# Design review: a minibinder for a response regulator receiver domain

The target is a response regulator receiver domain-containing protein from Desulfotignum.

Target sequence: MIYAVLAAKDKQTFEKMAGVLQQSPMDIQWTDTGKSVLERISRAGEKGEKIDLVIMDETLADMTGRELVEQVTMTSPMTSCVAVSTLSADEFHETYEGYGVLMQLPPAPDAESGEKLVAILKKLNLIVI

Starting binder sequence: MDFKELFVKYFKEGLELVLKDGNDNPELIAQMLKKYIRLRFRKELEENGVDSDEIKIKMYLINKALEILSEEILEYVKKKLSQ

The two are predicted to dock like this:
Amino acid sequence: MIYAVLAAKDKQTFEKMAGVLQQSPMDIQWTDTGKSVLERISRAGEKGEKIDLVIMDETLADMTGRELVEQVTMTSPMTSCVAVSTLSADEFHETYEGYGVLMQLPPAPDAESGEKLVAILKKLNLIVI
Amino acid sequence: MDFKELFVKYFKEGLELVLKDGNDNPELIAQMLKKYIRLRFRKELEENGVDSDEIKIKMYLINKALEILSEEILEYVKKKLSQ
């Protein structure tokens, strides 16, 4: 079971991708702020639970996705991050170098985006088939 | 602050965080530990007002140091998991 948090200002942003992700053993929670993501990670840690994955939109209600990746990595480095970005592949690599994100997602990620993410999670042994 | 002092600081901080997770895959733990160290160095440079071109050069050197130490870091993680 993978515990994931999907963070976007608009809940509909990840709806298509989430439909594909739900076909894997994944518990998905939704939130619109980076602070809520960090609170969920902290509360899980206090309970001996974990948040395995955070998928974040480029801009959240209270911070950017990049700022959230920084905060997650600094406080919970075992939590994997996936970021939505409009940057080109080269610009994304340069901007997120050293931030250790698993992959870039396009805006309004779709079913194909979900399939690519599931493939990466399988390679990392975060999903058991 | 001295590179060696920062490296030791970030290594100890990151190791504590990754080991608390309870994951027992040493390769994954070592990768996430290196991720933490890289970010902390980048943040240190940014917070000290280092310009972007100099950050690229320094991060290149930091990444090379982590590559050179990669097997030693992995072996250290394996020892910690076996304790």

Structures and binding outcomes alike were computed with a predictive model; nothing here was measured.

## 1. V18F with L39R

Variant V18F, L39R on the binder: predicted affinity decreased sharply relative to the best design so far, which stayed in place. Binder V18, on helix 1, had rested against the target's P77 and M78. Binder L39, in the middle of helix 2, had covered the target's E70, T73 and Y99. The variant's placement on the target was too uncertain to read new contacts from. A likely reason is that R39 put a charge where an oily side chain had been buried, though V18F changed at the same time and may share the blame.

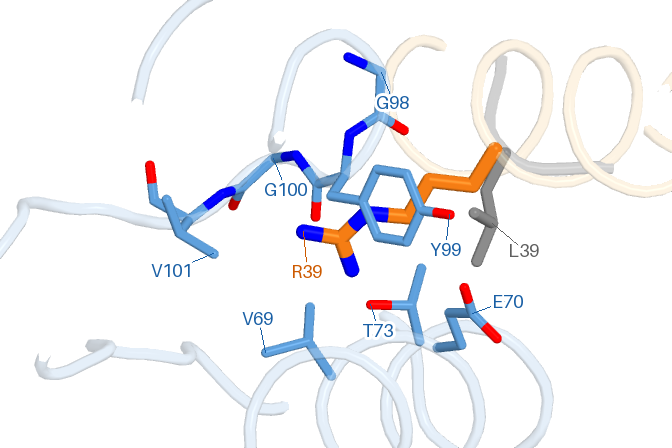
Close-up of L39R, the variant laid onto the earlier design's pose, with the old side chain gray, the new one orange and the target's residues, including E70, T73 and Y99, blue. Dashes in these pictures mark polar contacts in a single prediction; the description keeps to bonds found in a majority of the models.

## 2. L17M with L39K

L17M and L39K in the binder: predicted to be a much poorer binder than the best design so far, so neither mutation was kept. Binder L17, on helix 1, had packed against the target's P77, and L39 again gave up its place over E70, T73 and Y99. Once more the predicted pose was not trustworthy enough to describe. Lysine, like arginine, is long and charged, and this probably suited the largely nonpolar role of position 39 badly, even with the acidic E70 of the target nearby. The pair does not show how much L17M mattered.

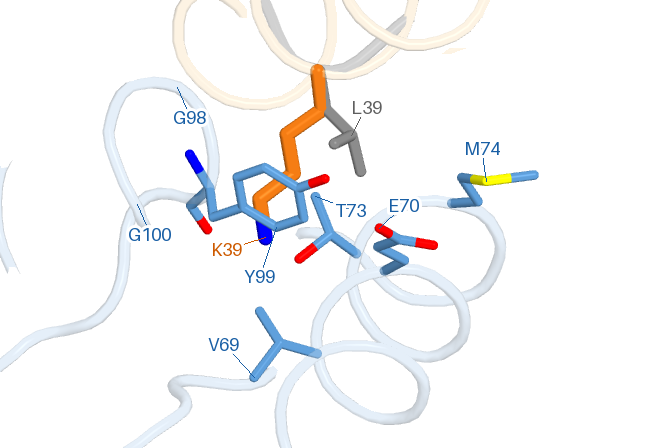
Close-up of L39K, the variant laid onto the earlier design's pose, with the target's E70, T73, M74 and Y99 among the residues drawn.

## 3. V18A with L28E

The V18A, L28E variant of this binder was predicted to bind the target far less tightly than the best design so far, which was retained. Both residues had been in contact with the target's M78: V18 from helix 1, where it also met P77, and L28 from the start of helix 2. No reliable arrangement came out for the variant. V18A removed oily bulk and L28E placed a negative charge beside a nonpolar methionine, and either change could plausibly have weakened this patch. The two were not separated.

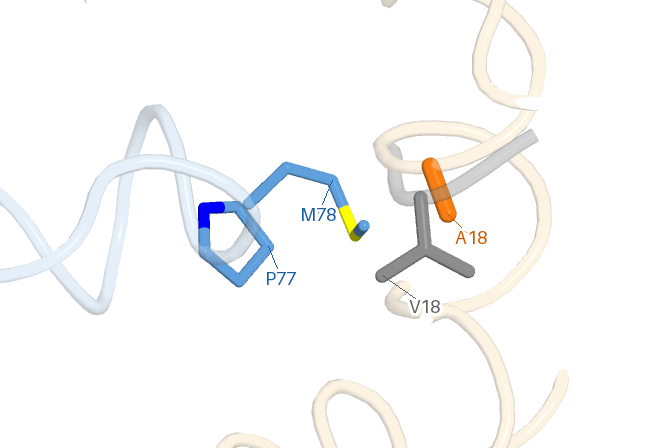
Close-up of V18A, with the target's P77 and M78 drawn.

## 4. L17Y with Y36P

As for L17Y and Y36P, the binder ended up binding much worse by prediction, and the best design so far was unchanged. Binder L17 had packed on the target's P77, while binder Y36, on helix 2, had lain against M74 and P77. The variant's position on the target could not be resolved with any confidence. Proline disrupts helices, so Y36P may have disturbed helix 2 as well as removing an aromatic contact. L17Y came along with it, so its own effect remains unknown.

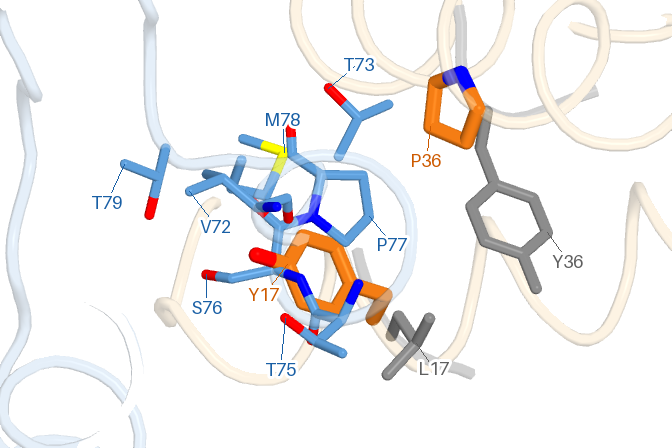
Close-up of Y36P and L17Y, the variant laid onto the earlier design's pose, with the target's T73, P77 and M78 among the residues drawn.

## 5. D21S with L39F

Variant D21S, L39F on the binder: predicted affinity increased greatly relative to the best design so far, and both mutations were carried forward. S21, on helix 1, kept the contact with the target's M78 that D21 had made. F39 held on to E70, T73 and Y99, added M74, and formed a backbone-to-backbone hydrogen bond with G98. Nearby, binder R40 now packed on M74 and binder E46 gained a hydrogen bond to Y99, while K35 lost its contact with T73. The broader aromatic side chain at 39 probably filled this surface better than leucine, although the pair alone cannot prove it.

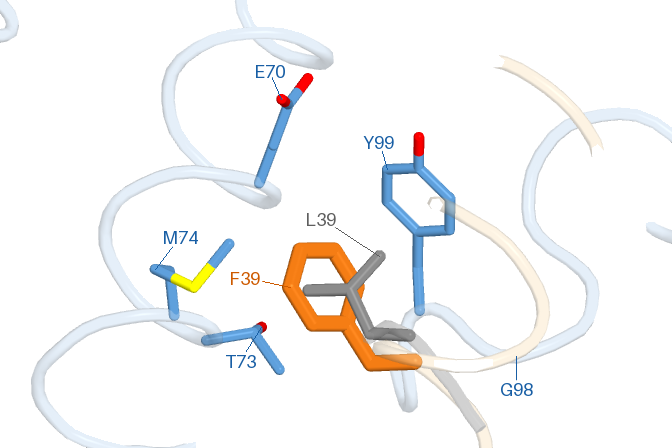
Close-up of L39F, with the target's E70, T73, M74, G98 and Y99 drawn.

## 6. N48E with Y76E

N48E and Y76E in the binder: predicted to be on par with the best design so far, which was kept. N48 sits towards the end of helix 2 and Y76 on helix 3. Neither had a steady contact with the target before the change, and neither glutamate found one afterwards. Two new negative charges therefore made little predicted difference, most likely because both positions lie away from the interface.

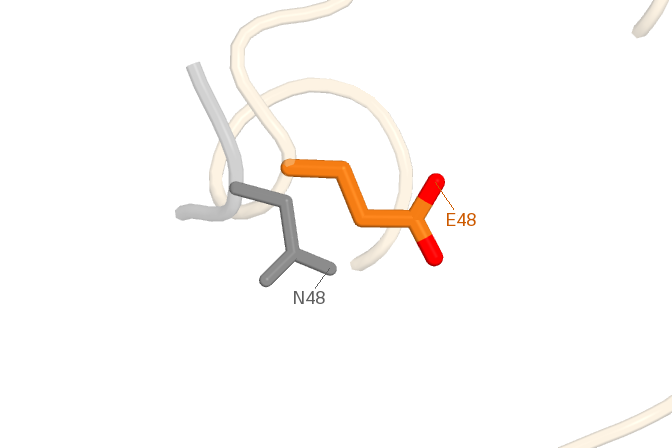
Close-up of N48E, where no target residue is close enough to be drawn.

## 7. S21D with N23S

The S21D, N23S variant of this binder was predicted to bind the target about as tightly as the best design so far, and it was not adopted. This put back the original aspartate at 21, which still packed on the target's M78. In the loop after helix 1, N23 had also packed on M78, but the smaller S23 only grazed it, and binder I29 lost its contact with the same methionine. The near-unchanged prediction suggests that the serine at 21 was not the main source of the earlier gain, which points towards F39.

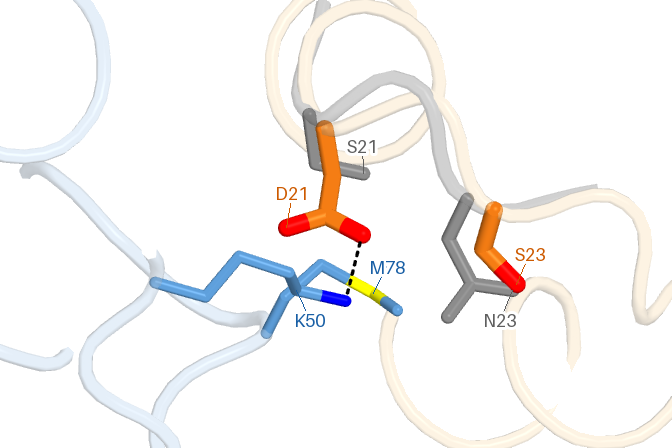
Close-up of S21D and N23S, with the target's K50 and M78 drawn.

## 8. N25M with K35N

As for N25M and K35N, the binder ended up binding much worse by prediction, and the mutations were dropped. Position 25, in the loop, had no steady target contact with either residue. K35, on helix 2, had been busier: its side chain hydrogen-bonded to the backbone of the target's P77 and T79, and it packed on P77 and G100. N35 only brushed G98 and G100. Binder M32 also lost P77, and binder M59 lost E97. Asparagine is shorter and uncharged, so it probably could not replace lysine's reach, though N25M was not tested apart from it.

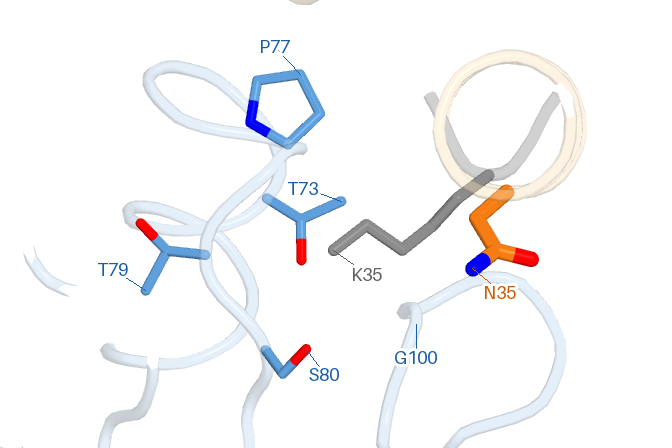
Close-up of K35N, with the target's T73, P77, T79, S80 and G100 drawn.

## 9. R38Q with E46D

Variant R38Q, E46D on the binder: predicted affinity matched that of the best design so far, which remained the reference. Both positions are on helix 2. R38 had only grazed the target's G98, and Q38 did the same. E46 had formed a salt bridge with R66 and had both packed on and hydrogen-bonded to Y99, whereas D46 stood at the edge of both. Binder K43 gained M74, while M32 lost P77 and N63 lost a hydrogen bond to E97. The contacts would suggest some loss, so they do not fully explain the level result.

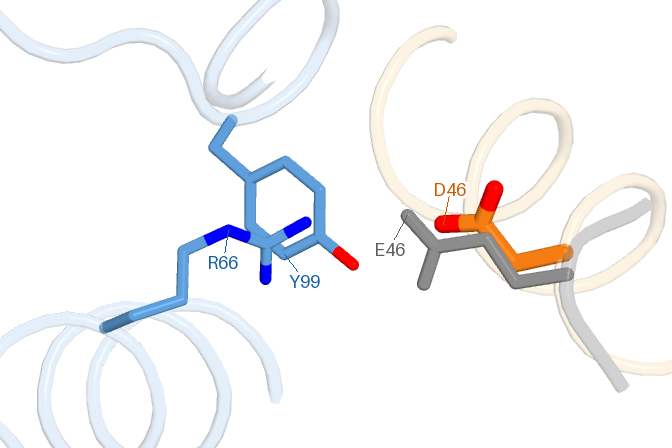
Close-up of E46D, with the target's R66 and Y99 drawn.

## 10. E46D with Y60P

E46D and Y60P in the binder: predicted to be a better binder than the best design so far, by a plain margin, so both mutations were carried forward. This time D46 kept the salt bridge with the target's R66 but gave up both contacts with Y99. On helix 3, Y60 had made no steady contact, and P60 only skimmed E97. Binder N63 lost its hydrogen bond to E97. The listed contacts went down rather than up, so they do not account for the gain. E46D had made no clear difference alongside R38Q, which hints that Y60P contributed, but Y60P was never tried alone.

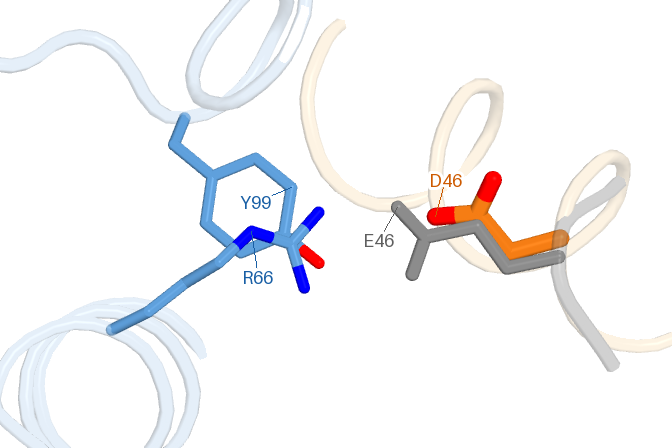
Close-up of E46D, with the target's R66 and Y99 drawn.

## 11. E16D with N48E

The E16D, N48E variant of this binder was predicted to bind the target about as tightly as the best design so far, which was left as it was. E16 is on helix 1 and N48 on helix 2, and neither position touched the target steadily before or after. E16D preserved the charge while shortening the side chain, and N48E added a charge. With no target residue at hand, neither had much opportunity to alter the interface directly.

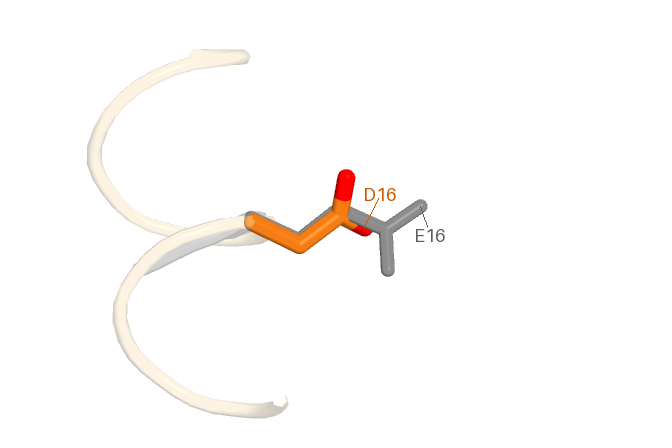
Close-up of E16D, where no target residue is close enough to be drawn.

## 12. N23D with S82A

As for N23D and S82A, the binder ended up binding about as well as before by prediction, and the pair was not carried forward. D23, in the loop after helix 1, packed on the target's M78 just as N23 had. S82, near the end of helix 3, was clear of the target, and so was A82. Asparagine and aspartate are similar in size, which probably explains why the contact with M78 survived the added charge.

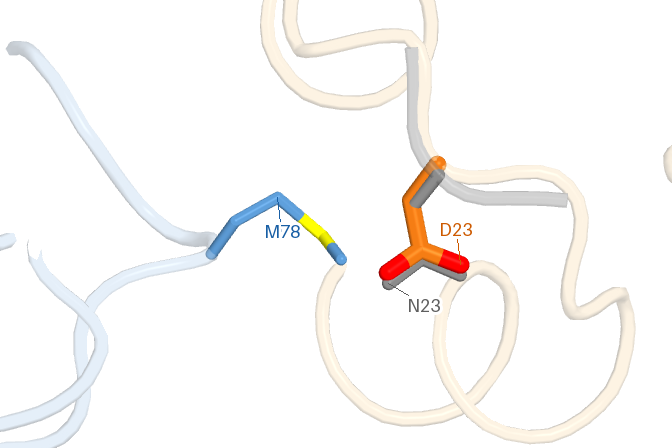
Close-up of N23D, with the target's M78 drawn.

## 13. R42L with M59F

Variant R42L, M59F on the binder: predicted affinity decreased sharply relative to the best design so far, which was kept. R42, on helix 2, had hydrogen-bonded through its side chain to the backbone of the target's E94 and E97 and packed on Y99, despite having the like-charged R66 close by. M59, on helix 3, had packed on E97. The variant gave no dependable pose. Leucine cannot form arginine's side-chain hydrogen bonds, which is a likely part of the loss, but M59F may also have contributed.

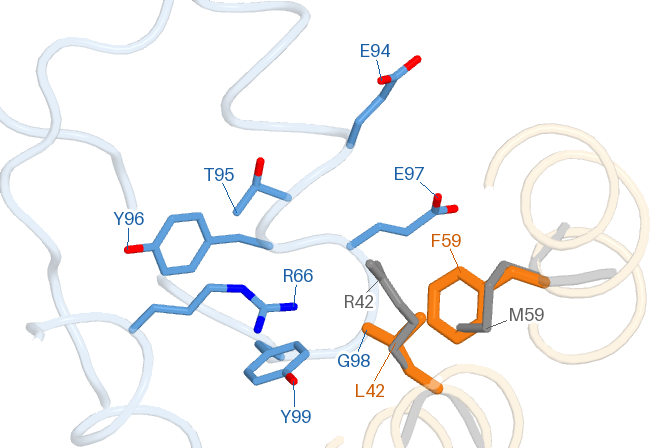
Close-up of R42L and M59F, the variant laid onto the earlier design's pose, with the target's R66, E94, E97 and Y99 among the residues drawn.

## 14. D53G with K79R

D53G and K79R in the binder: predicted to be on par with the best design so far, which did not change. Both residues belong to helix 3, and neither had a steady target contact in either version. K79R kept the positive charge. D53G removed a side chain altogether, and glycine often loosens helices, yet no clear predicted cost appeared. The distance of both sites from the target is the simplest explanation.

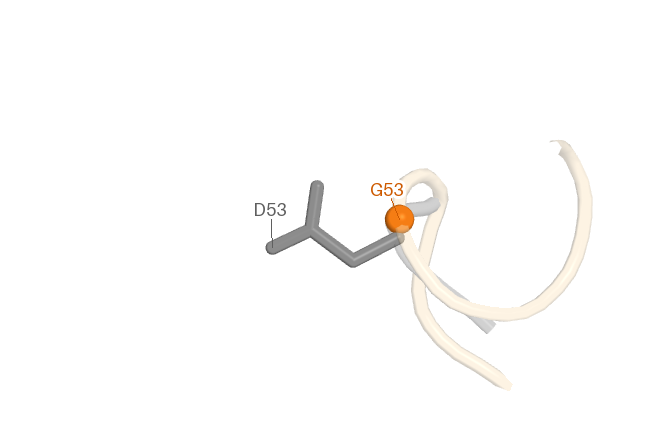
Close-up of D53G, where no target residue is close enough to be drawn.

## 15. M32E with D46W

The M32E, D46W variant of this binder was predicted to bind the target far less tightly than the best design so far, and it was set aside. M32, on helix 2, had packed on the target's P77 and M78, while D46, further along the same helix, had paired with R66 in a salt bridge. The new contacts could not be read reliably. M32E brought charge to an oily contact and D46W removed the charge that had faced R66. Both changes look unfavorable, but their shares cannot be divided.

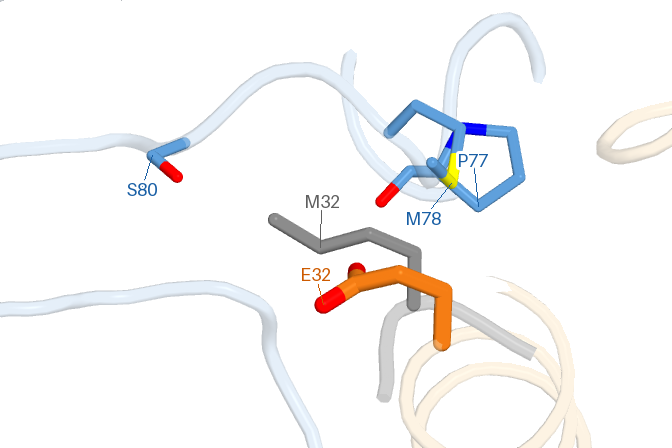
Close-up of M32E, with the target's P77, M78 and S80 drawn.

## 16. K35R with K56I

As for K35R and K56I, the binder ended up binding worse by prediction, a plain drop rather than a collapse, and the best design so far stood. R35 kept a hydrogen bond to the backbone of the target's P77, lost the one to T79, and gained both packing and a hydrogen bond with S80. On helix 3, K56 had formed a salt bridge with E94, which the uncharged I56 merely grazed. D46 regained a hydrogen bond to Y99. Losing the charge pairing with E94 probably hurt, though the rearrangement at 35 could also have played a part.

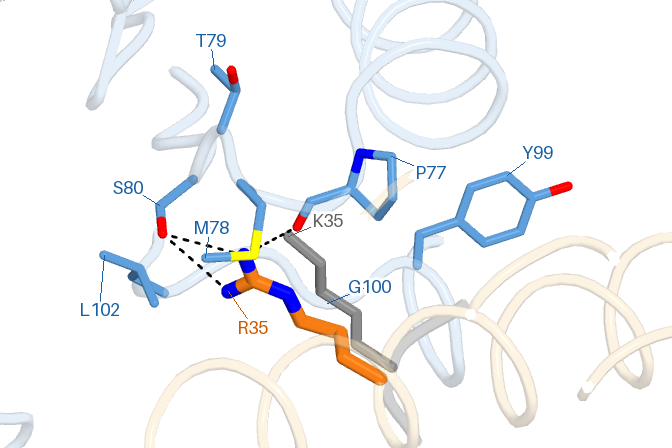
Close-up of K35R, with the target's P77, T79, S80 and G100 among the residues drawn.

## 17. Y36F with F39M

Variant Y36F, F39M on the binder: predicted affinity decreased sharply relative to the best design so far, which was retained. Surprisingly, the recorded contacts at both sites were the same as before. F36 still packed on the target's M74 and P77, and M39 still covered E70, T73, M74 and Y99 with its backbone hydrogen bond to G98. Binder K35 even gained T73. The contacts therefore do not explain the fall. The lost hydroxyl at 36 and the lost aromatic ring at 39 are both candidates.

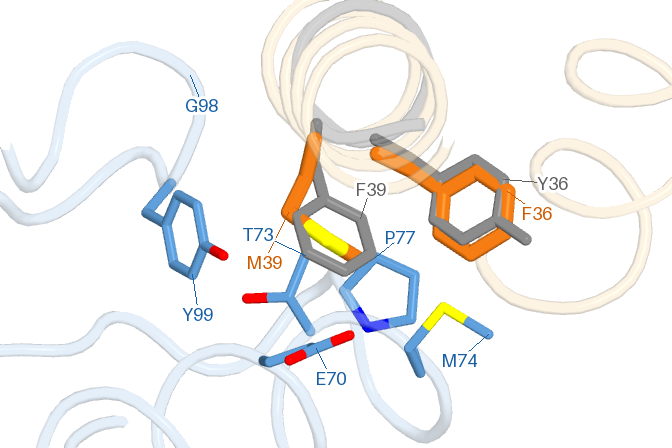
Close-up of F39M and Y36F, with the target's E70, T73, M74, P77, G98 and Y99 drawn.

## 18. L17E with R42A

L17E and R42A in the binder: predicted to be a much poorer binder than the best design so far, so nothing was carried forward. L17 had packed on the target's P77. R42 had held the backbone of E94 and E97 and packed on Y99. No firm pose emerged for the variant. L17E exchanged an oily side chain for a charged one, and R42A removed nearly all of arginine's reach and its hydrogen-bonding group. Either loss could be serious, and the pair does not rank them.

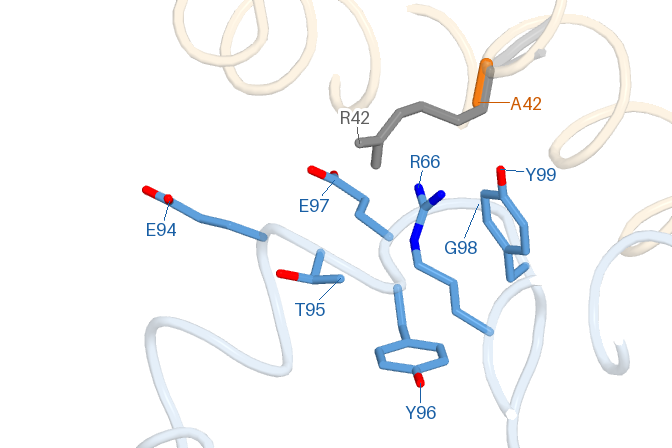
Close-up of R42A, the variant laid onto the earlier design's pose, with the target's R66, E94, E97 and Y99 among the residues drawn.

## 19. L28F with R38Y

The L28F, R38Y variant of this binder was predicted to bind the target far less tightly than the best design so far, which again stayed in place. F28 kept the target's M78 and L126 and added L124, and Y38 kept G98 and added Y99. The whole binder shifted, however. N23 and N25 gained hydrogen bonds to the backbone of the target's L124 and K123, but L17 and V18 lost P77, and S21 lost M78. The extra bulk probably could not fit without moving the binder, at the expense of helix 1's contacts.

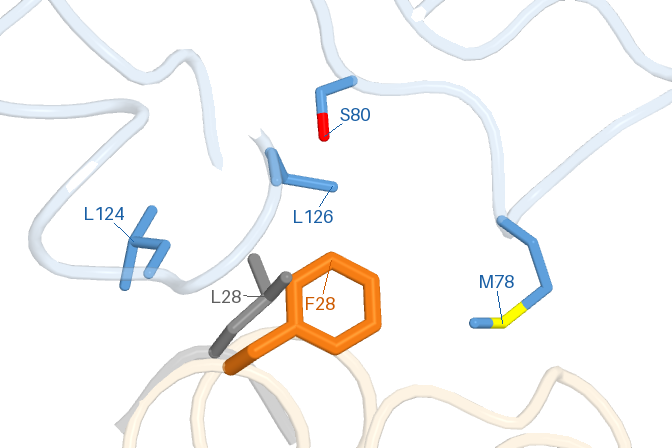
Close-up of L28F, the old binder laid onto the new pose, with the target's M78, S80, L124 and L126 drawn.

## The overall best

The best design overall was the one reached with E46D and Y60P, which also carried D21S and L39F. It was predicted to bind far better than the starting binder.

Final binder sequence: MDFKELFVKYFKEGLELVLKSGNDNPELIAQMLKKYIRFRFRKELDENGVDSDEIKIKMPLINKALEILSEEILEYVKKKLSQ

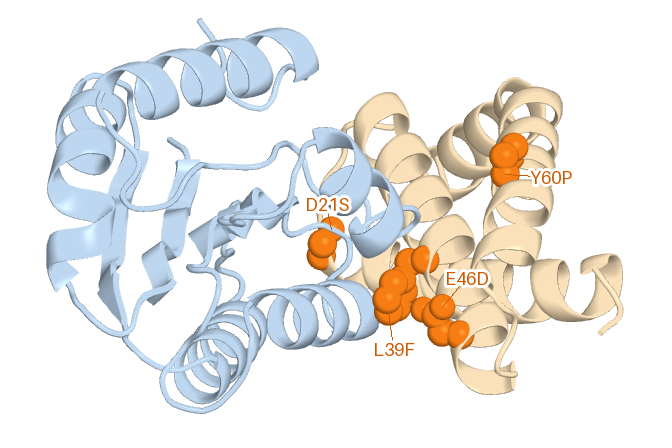
The whole final complex, with the target pale blue, the binder pale orange and the side chains that differ from the start shown as orange spheres.

## What this target wants from a binder

The predictions favor an oily face on helix 1 and the first part of helix 2, set against the target's P77 and M78. Binder L17, V18, L28 and M32 supply it. Every variant that altered one of them fell sharply, including those with mild changes, but always with a second mutation present. It is safest to keep these residues and to avoid charge there.

Position 39 is the clearest opportunity. Phenylalanine is favored over the target's E70, T73, M74 and Y99; arginine and lysine appeared only in much poorer variants, and so did methionine, paired with Y36F. An aromatic residue at 36, preferably the existing tyrosine, is the cautious choice, and proline there is best avoided.

Polar anchors matter too. The predictions favor lysine at 35, reaching the backbone of P77 and T79, and arginine at 42, reaching that of E94 and E97. An acid at 46 suits the target's R66, with aspartate at least as acceptable as glutamate, and a lysine at 56 suits E94. The evidence at each of these sites comes from paired mutations, so their individual weights remain uncertain.

Positions 21 and 23 tolerated small polar or acidic residues beside M78. Positions 16, 48, 53, 76, 79 and 82 lie away from the target and offered little predicted gain or loss. Proline at 60 is worth keeping, although its benefit was seen only together with E46D and the contacts do not explain it.